User: Which surface of this Actinomycetes flavin reductase family protein does my nanobody cover?

Target: MPQKLDELAARFCDAMAAVCTPVAVVTAMDGERPHGTTVSAFASLSMSPPSVLVSLDRGSDLLALALESGRFGMNVLGSGQSKLAAQFARKGPDKFQDVPWRVDAGLPRIADVPHWIAADVMETLEVADHTVLFGRVMDIASETIPPLTYHGRVFGTHAAIAPMHTTAGGTHR

Starting nanobody: DVQLQASGGGSVQAGGSLRLSCVASQNLSNRVAMGWYRQVPGSQRERVALIHGSSKFYAGSVEGRFTISRDNAKNSIYLQMNNLKPEDSAVYYCRAMDGRDYWGQGTQVTVSS

Predicted structure:
């Protein structure tokens, strides 16, 4: 029985690593000091009202700040920002060192992200070892920048599927 | 509207212990974050401890010495303060964060050397 659960957990880990996910940095202020953490467990929730969800580890310092302030920023990363994703995935006090950012709506906004989302916490749900924050979207700013993805434990970006017709000899592109 | 009543402050020698209590006027869900904050005159109020569900968070200066806990049956949170230091002297406030901020009136803690 325990050996089958360990096998299932390993297969789950491998499967989730193979799922292509977006990458974002969730941010909050600690007084005047910014804090952030890298996530892939986020999604759109609703359009009525515009809302998002994000899953954070129960022990996350970012979770404490978001609960305290009732707000969080979501910085959806662009294809050139894999180093930022790695930097905000680490623990420690210097996550914003050498990171261009500014205060927007009282939240840390990372420069040059394809999508910035400012959200108010509307609901929380603790399940297992995580807390899900449900955020009401208060503002969005977007740039035309290719997305950062994580797939097969490798950072990448989106490539459109080309139409499957050709003019000469059936090349698939 | 939620009202919070803090109690349990007092004077104690360094190395001593105190237990603070905060009672809410109505039942608050485990999903409502609650916490303890402290303020020394002339300084900004600082977070000491926060509880949300099973998650507990502590300021670095009190970690290992203070323990926050919650008793939903009594609509209460507590702060067990051990090995108190003169630097812990402050007015302690409880807070509930339920979309709106609710603050207790505070209770004085004085630690003498």
């Amino acid at each position: 029985m325990p050996q089958k659960l360990d096998e299932l957990a390993a297969r789950f880990c491998d499967a989730m690593a193979a799922v292509c996910t977006p990458v974002a940095v969730v941010t909050a202020m600690d007084g005047e000091r910014p804090h952030g953490t890298t996530v892939s467990a986020f999604a759109s929730l609703s359009m009525s009202p515009p809302s998002v969800l994000v899953s954070l580890d129960r022990g996350s310092d970012l979770l404490a700040l978001a609960l305290e302030s009732g707000r969080f920023g979501m910085n959806v990363l662009g294809s050139g920002q894999s180093k930022l994703a790695a930097q905000f995935a680490r623990k420690g006090p210097d996550k914003f060192q050498d990171v261009p950012w500014r205060v927007d709506a009282g939240l840390p906004r990372i420069a040059d992200v394809p999508h910035w989302i400012a959200a108010d916490v509307m609901e929380t749900l603790e399940v297992a070892d995580h807390t899900v924050l449900f955020g009401r979207v208060m503002d969005i700013a977007s740039e035309t920048i290719p997305p950062l993805t994580y797939h097969g434990r490798v950072f990448g970006t989106h490539a459109a599927i080309a139409p499957m017709h050709t003019t000469a000899g059936g090349t698939h592109r | 509207d939620v009202q919070l009543q803090a109690s349990g402050g007092g004077s104690v020698q360094a190395g001593g212990s105190l237990r603070l209590s905060c009672v809410a006027s109505q039942n608050l869900s485990n999903r409502v974050a609650m916490g303890w904050y402290r303020q020394v005159p002339g300084s900004q109020r600082e977070r000491v401890a926060l509880i949300h569900g099973s998650s507990k968070f502590y300021a670095g200066s009190v970690e290992g010495r203070f323990t926050i806990s919650r008793d939903n049956a009594k609509n209460s949170i507590y702060l067990q303060m051990n090995n108190l230091k003169p630097e812990d002297s402050a007015v302690y406030y409880c807070r509930a964060m339920d979309g709106r901020d609710y603050w207790g009136q505070g209770t004085q803690v004085t630690v003498s050397s």

Advisor: It covers a target helix bearing Ala64, Leu67 and Glu68, the preceding loop around Arg58, and a strand bearing Glu123, Thr124 and Glu126. Numbering runs sequentially along each chain, without an antibody scheme. All structures and effects here come from computation, not experiment.

User: Call the best design so far the template. How would binding shift if it took on S54P?

Advisor: It would likely weaken. In the binder's CDR2 loop, Ser54 hydrogen-bonds to target Arg58 and Glu126, and also holds Glu126 through its backbone. Proline has neither a hydroxyl nor a backbone NH, which may be why the mutant has no reliable modelled placement.

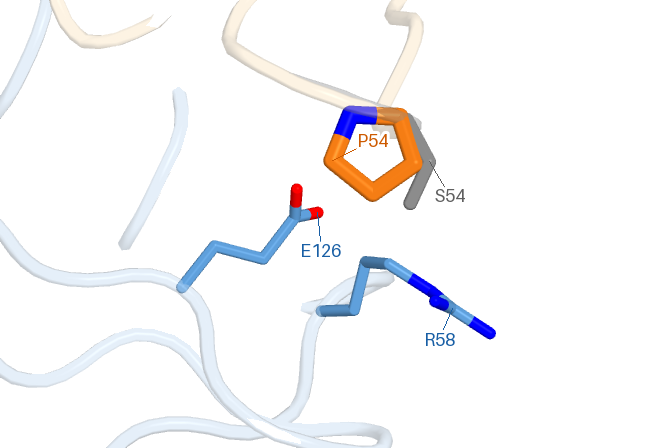
S54P near target Arg58 and Glu126, with the old side chain gray, the new one orange and target residues blue. The close-ups each come from a single predicted structure, whose polar contacts are dashed; the discussion ignores those that don't recur across predictions.

User: Does L50F make this a better binder?

Advisor: No, a far worse one, by prediction. The binder's Leu50, in CDR2, rests against Ala64 on the target helix. A phenyl ring may be too bulky there, though the mutant's position is too uncertain to tell.

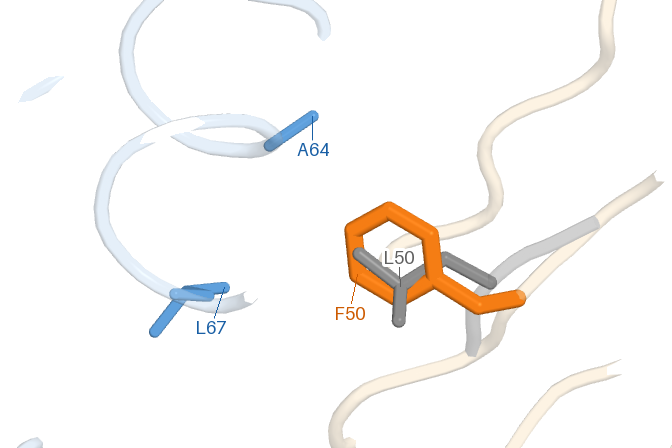
L50F beside target Ala64 and Leu67.

User: Would replacing the template with the L50Y mutant improve our hit?

Advisor: No, a large predicted setback. Tyrosine also trades the leucine touching target Ala64 for a rigid ring, and no dependable complex emerges. Its added hydroxyl apparently offers no rescue.

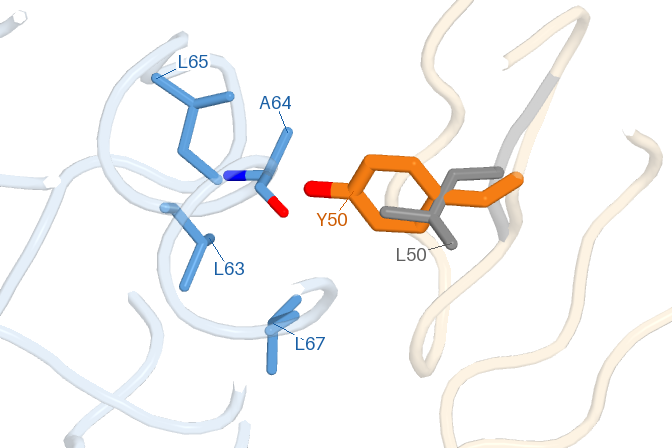
L50Y among target Leu63, Ala64, Leu65 and Leu67.

User: Describe the expected binding consequence of R95K.

Advisor: Decline. The binder's Arg95, in CDR3, forms a salt bridge with target Glu68. Lysine keeps the charge, yet its contacts cannot be assigned with confidence, so arginine's reach and forked tip may matter.

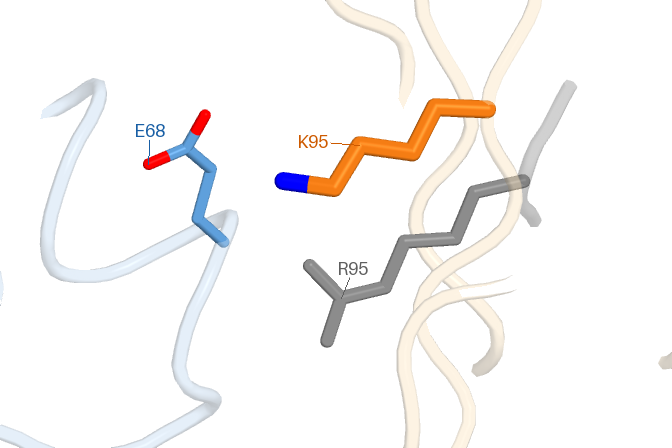
R95K facing target Glu68.

User: How would binding shift with S54P+F57S?

Advisor: It would likely weaken greatly, and the mutant finds no convincing fit. Besides losing Ser54's hydrogen bonds, CDR2 gives up the Phe57 ring that covers target Gly59, Leu63 and Ala64. The drop exceeds that of S54P alone, suggesting that a small polar serine cannot replace this cover.

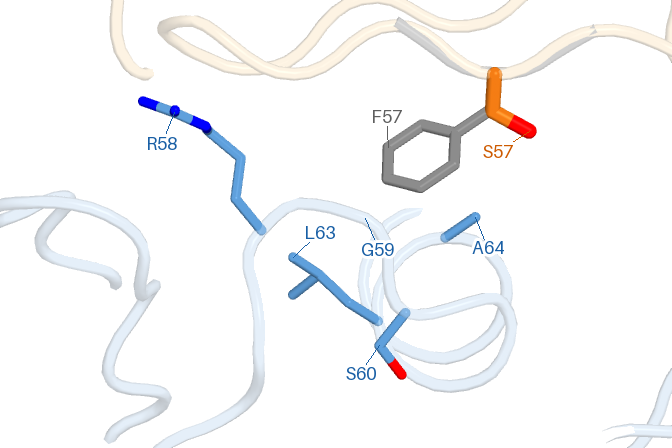
F57S near target Gly59, Leu63 and Ala64.

User: Does R31T make the nanobody bind better?

Advisor: No, it is predicted to bind worse. The binder's Arg31, in CDR1, makes a salt bridge to target Glu123. Short, neutral threonine cannot do that, a plausible cause, although how the mutant sits is unclear.

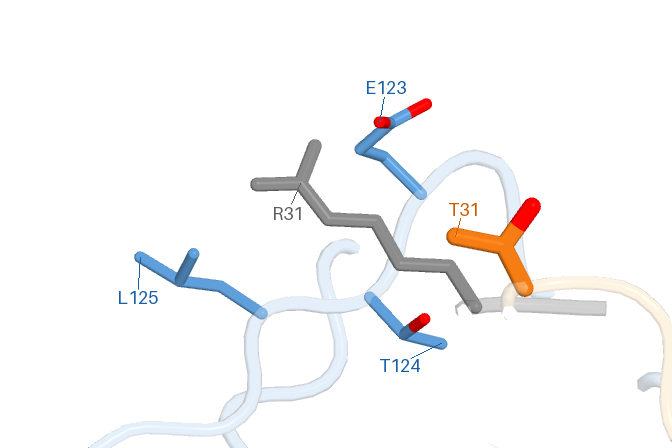
R31T by target Glu123, Thr124 and Leu125.

User: Would trading the template for S55E improve our hit?

Advisor: No, a major setback is expected. The binder's Ser55 lies against target Arg58 and hydrogen-bonds to its backbone. Glutamate is longer and could be repelled by target Glu126, but there is no trustworthy structure to confirm this.

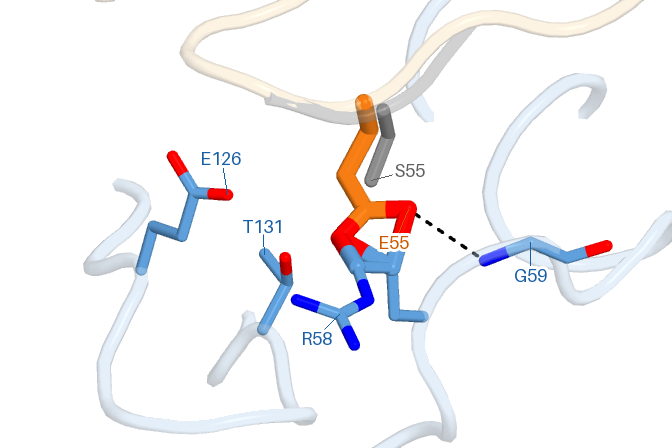
S55E near target Arg58, Gly59, Glu126 and Thr131.

User: What is H52I predicted to do to binding?

Advisor: Decline. It is a steep one. The binder's His52, in CDR2, touches target Leu67 and Thr124 and hydrogen-bonds to the latter, linking helix and strand. Isoleucine lacks both the flat ring and the polar atoms, perhaps explaining why no credible arrangement results.

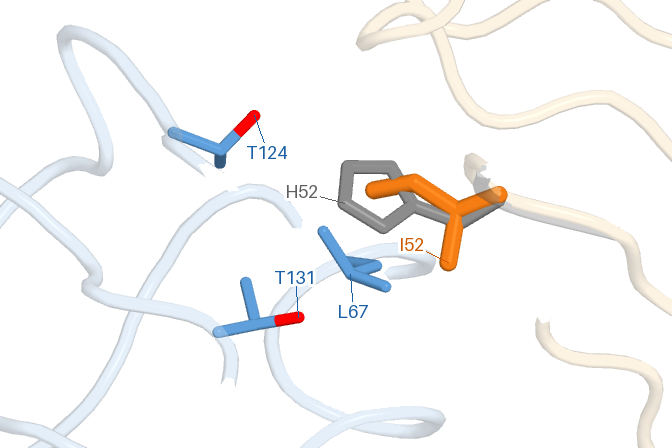
H52I among target Leu67, Thr124 and Thr131.

User: How would binding shift if the binder took on H52Y?

Advisor: It would probably strengthen, and this mutant becomes the template. Tyr52 keeps histidine's contacts, hydrogen bond included, and also reaches target Thr131. Binder Ala33 now meets target Leu67, and binder Leu50 meets target Glu68. The broader packing seems to outweigh the loss of binder Arg95's salt bridge.

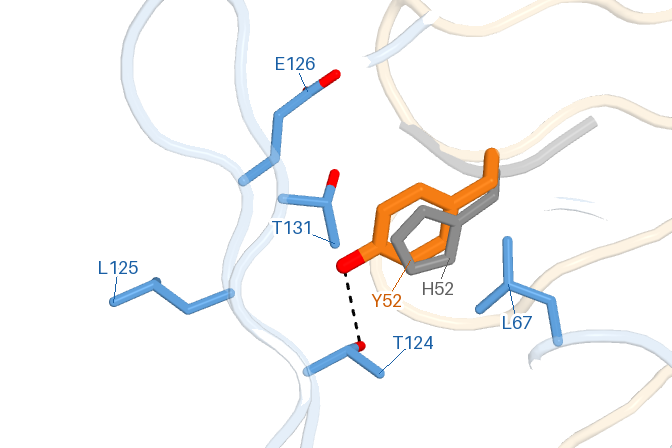
H52Y with target Leu67, Thr124 and Thr131.

User: Does S55A make this template a better binder?

Advisor: No, a much worse one in the predictions. Alanine still touches target Arg58 but has no hydroxyl to bond with its backbone, and binder Ala33 parts from target Leu67. Smallness alone appears insufficient here.

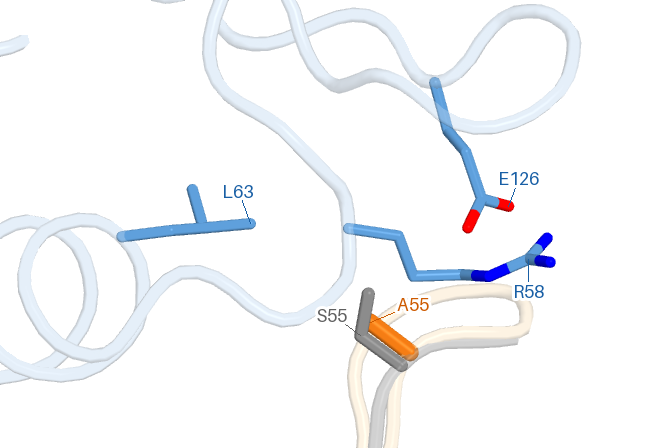
S55A near target Arg58, Leu63 and Glu126.

User: Would moving from the template to G53L improve our hit?

Advisor: No, a large computed setback. The binder's Gly53, in CDR2, only grazes target Glu126, whereas leucine presses against it. However, binder Ser54 loses its backbone hydrogen bond to that glutamate, binder Arg95 loses one to target Glu68's backbone, and binder Ala33 leaves target Leu67. In this template, the bulk seems to unseat neighbouring contacts.

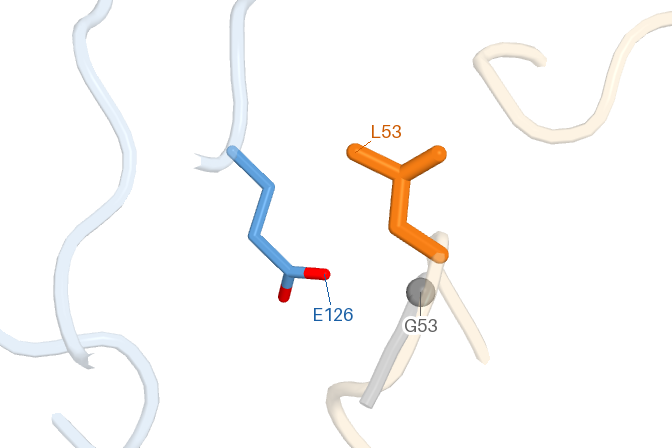
G53L beside target Glu126.

User: Give a verdict on the predicted effect of S54A+S55G on binding.

Advisor: Decline. The fall is large, with no settled placement. Both binder hydroxyls that bond to the target's Arg58 and Glu126 patch disappear, and glycine may loosen the loop, but the two swaps' shares cannot be separated.

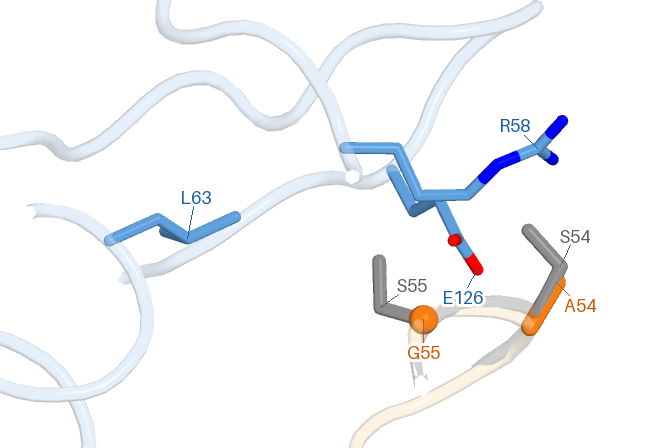
S54A+S55G near target Arg58, Leu63 and Glu126.

User: How would binding shift with Y52R+G53L?

Advisor: It would probably strengthen, so both swaps enter the template. The binder changes position. Where Tyr52 bonds to target Thr124, Arg52 hydrogen-bonds to the backbones of target Leu67 and Glu68 and lies against Leu67 and Gly70. Exposed carbonyls at a helix end generally suit arginine. Leu53 now rests on target Glu123 instead of Glu126.

Binder Arg31 gains a hydrogen bond to target Met122's backbone, binder Arg47 meets target Ala64, and binder Ala33 moves from target Leu67 to Glu68, while binder Ser54 loses its bonds to target Glu126. Since G53L alone fares badly, leucine seems acceptable in the company of Arg52 and the new position. Y52R alone is untested.

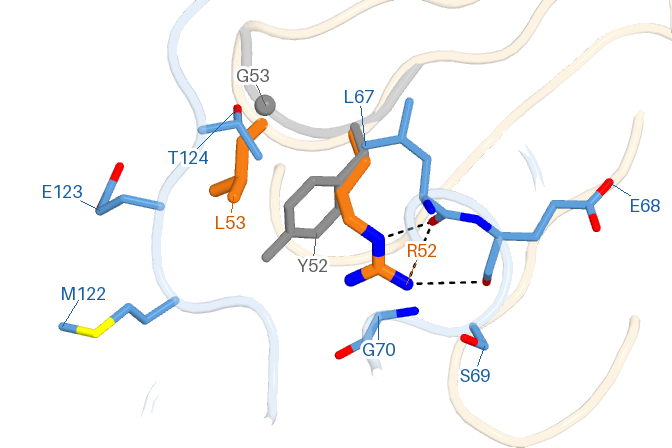
Y52R+G53L with target Leu67, Glu68, Gly70 and Glu123, the old binder overlaid on the new pose.

User: Does L50D make it a better binder?

Advisor: No, it is predicted to be far worse, with no dependable fit. The binder's Leu50 now touches target Ala64 and Glu68. Aspartate presumably sacrifices that nonpolar contact while placing a negative charge beside the glutamate.

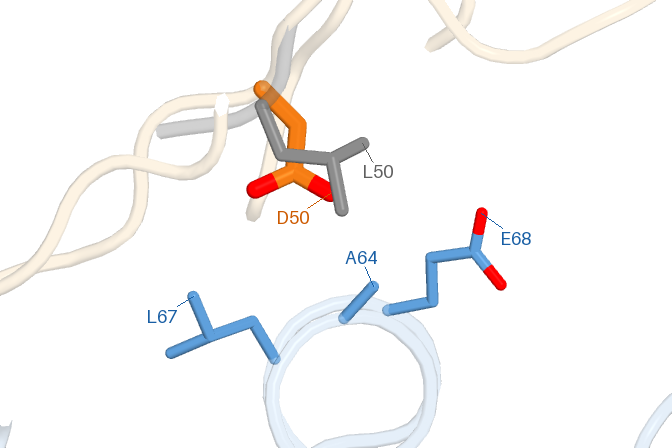
L50D facing target Ala64, Leu67 and Glu68.

User: Would exchanging the template for S54V improve our hit?

Advisor: No, a predicted setback. Serine and valine both merely brush target Thr124 and Glu126, and binder Arg31 even gains a hydrogen bond to target Val121's backbone. The contacts do not explain this result.

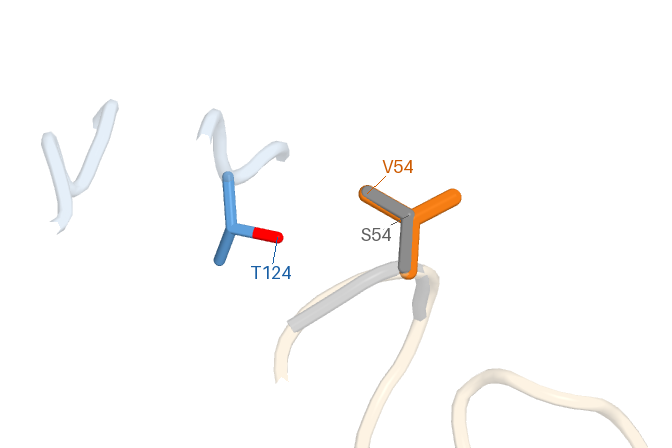
S54V beside target Thr124.

User: Sum up the modelled binding consequence of K56I.

Advisor: Decline. This CDR2 position hydrogen-bonds through its backbone to target Glu126 with either residue, and binder Ser55 gains contact with target Leu67. No lost contact accounts for the drop, though removing a positive charge near an acidic strand might.

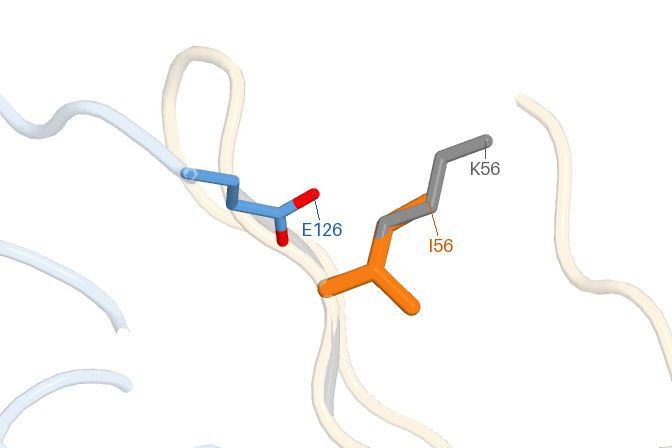
K56I near target Glu126.

User: How would binding shift with K56R?

Advisor: It would probably stay about the same, so the template keeps Lys56. Arginine preserves both the backbone bond to target Glu126 and the positive charge, consistent with charge mattering more than exact shape here.

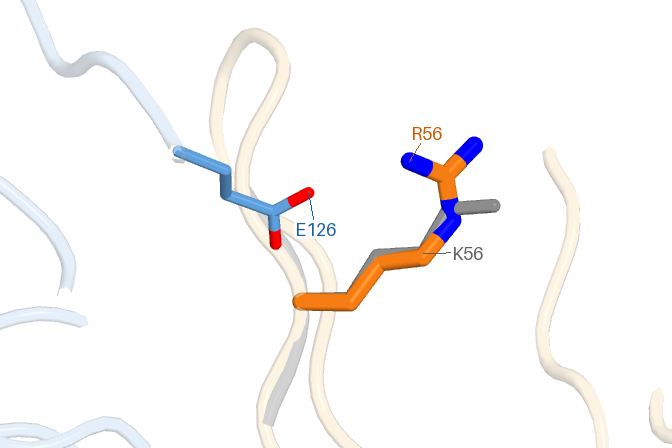
K56R near target Glu126.

User: Does L50I make this a better binder?

Advisor: Yes, it is predicted to, and the swap is kept. Isoleucine retains leucine's contacts with target Ala64 and Glu68 and adds Leu67, while binder Arg47 settles against target Glu68. The same nonpolar volume, branched differently, seems to fit the helix more closely.

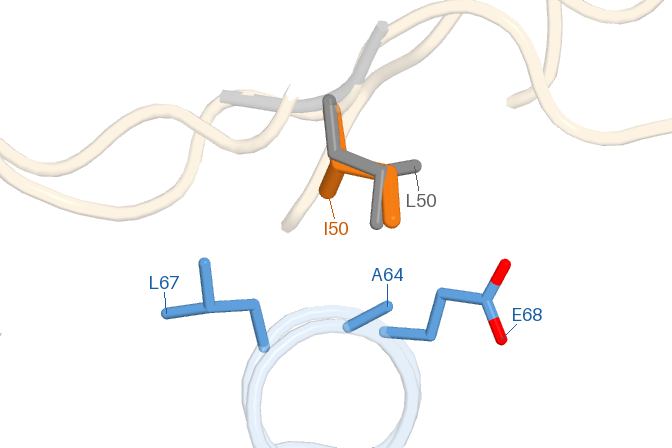
L50I against target Ala64, Leu67 and Glu68.

User: Which design is best overall?

Advisor: The one carrying L50I+H52R+G53L relative to the start. It is predicted to bind far better than the starting nanobody, and its interface is modelled with confidence.

Its sequence: DVQLQASGGGSVQAGGSLRLSCVASQNLSNRVAMGWYRQVPGSQRERVAIIRLSSKFYAGSVEGRFTISRDNAKNSIYLQMNNLKPEDSAVYYCRAMDGRDYWGQGTQVTVSS

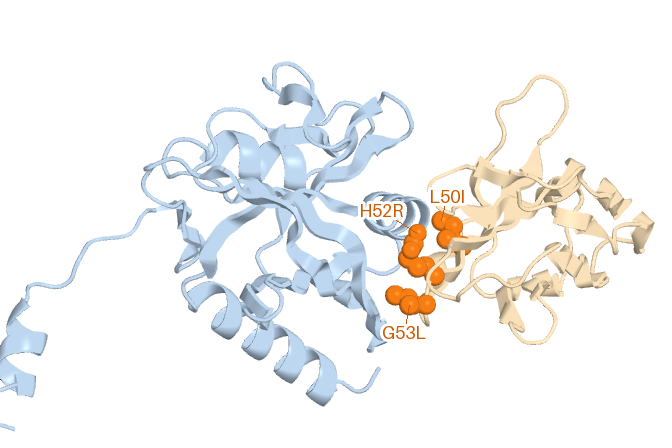
The whole final complex, with the target pale blue, the binder pale orange and the L50I+H52R+G53L side chains as orange spheres.

User: What does this target want from a binder?

Advisor: The predictions favor surrounding target Glu68. The binder supplies salt bridges from framework Arg47 and CDR3 Arg95, a hydrogen bond from framework Tyr37, and packing from Ala33 and Met97, although of these only Arg95 is tested by a swap.

Along the target helix, they favor a medium-sized aliphatic residue at binder position 50, preferably isoleucine, and the ring of binder Phe57 over target Gly59 and Ala64. Binder position 52 appears to need reach and hydrogen bonding, best supplied by arginine paired with Leu53.

Along the target strand, they favor small hydroxyl residues at binder positions 54 and 55, both finally bonding to target Thr124, and positive side chains at binder positions 31 and 56. The binder's framework Glu63 adds a salt bridge to target Arg58.

They disfavor, on the binder, aromatic or acidic residues at 50, isoleucine at 52 or 56, Leu53 alongside Tyr52, replacing either serine, and shortening Arg31 or Arg95. Several of these lessons come from before the binder changes position, so they may depend on how it sits.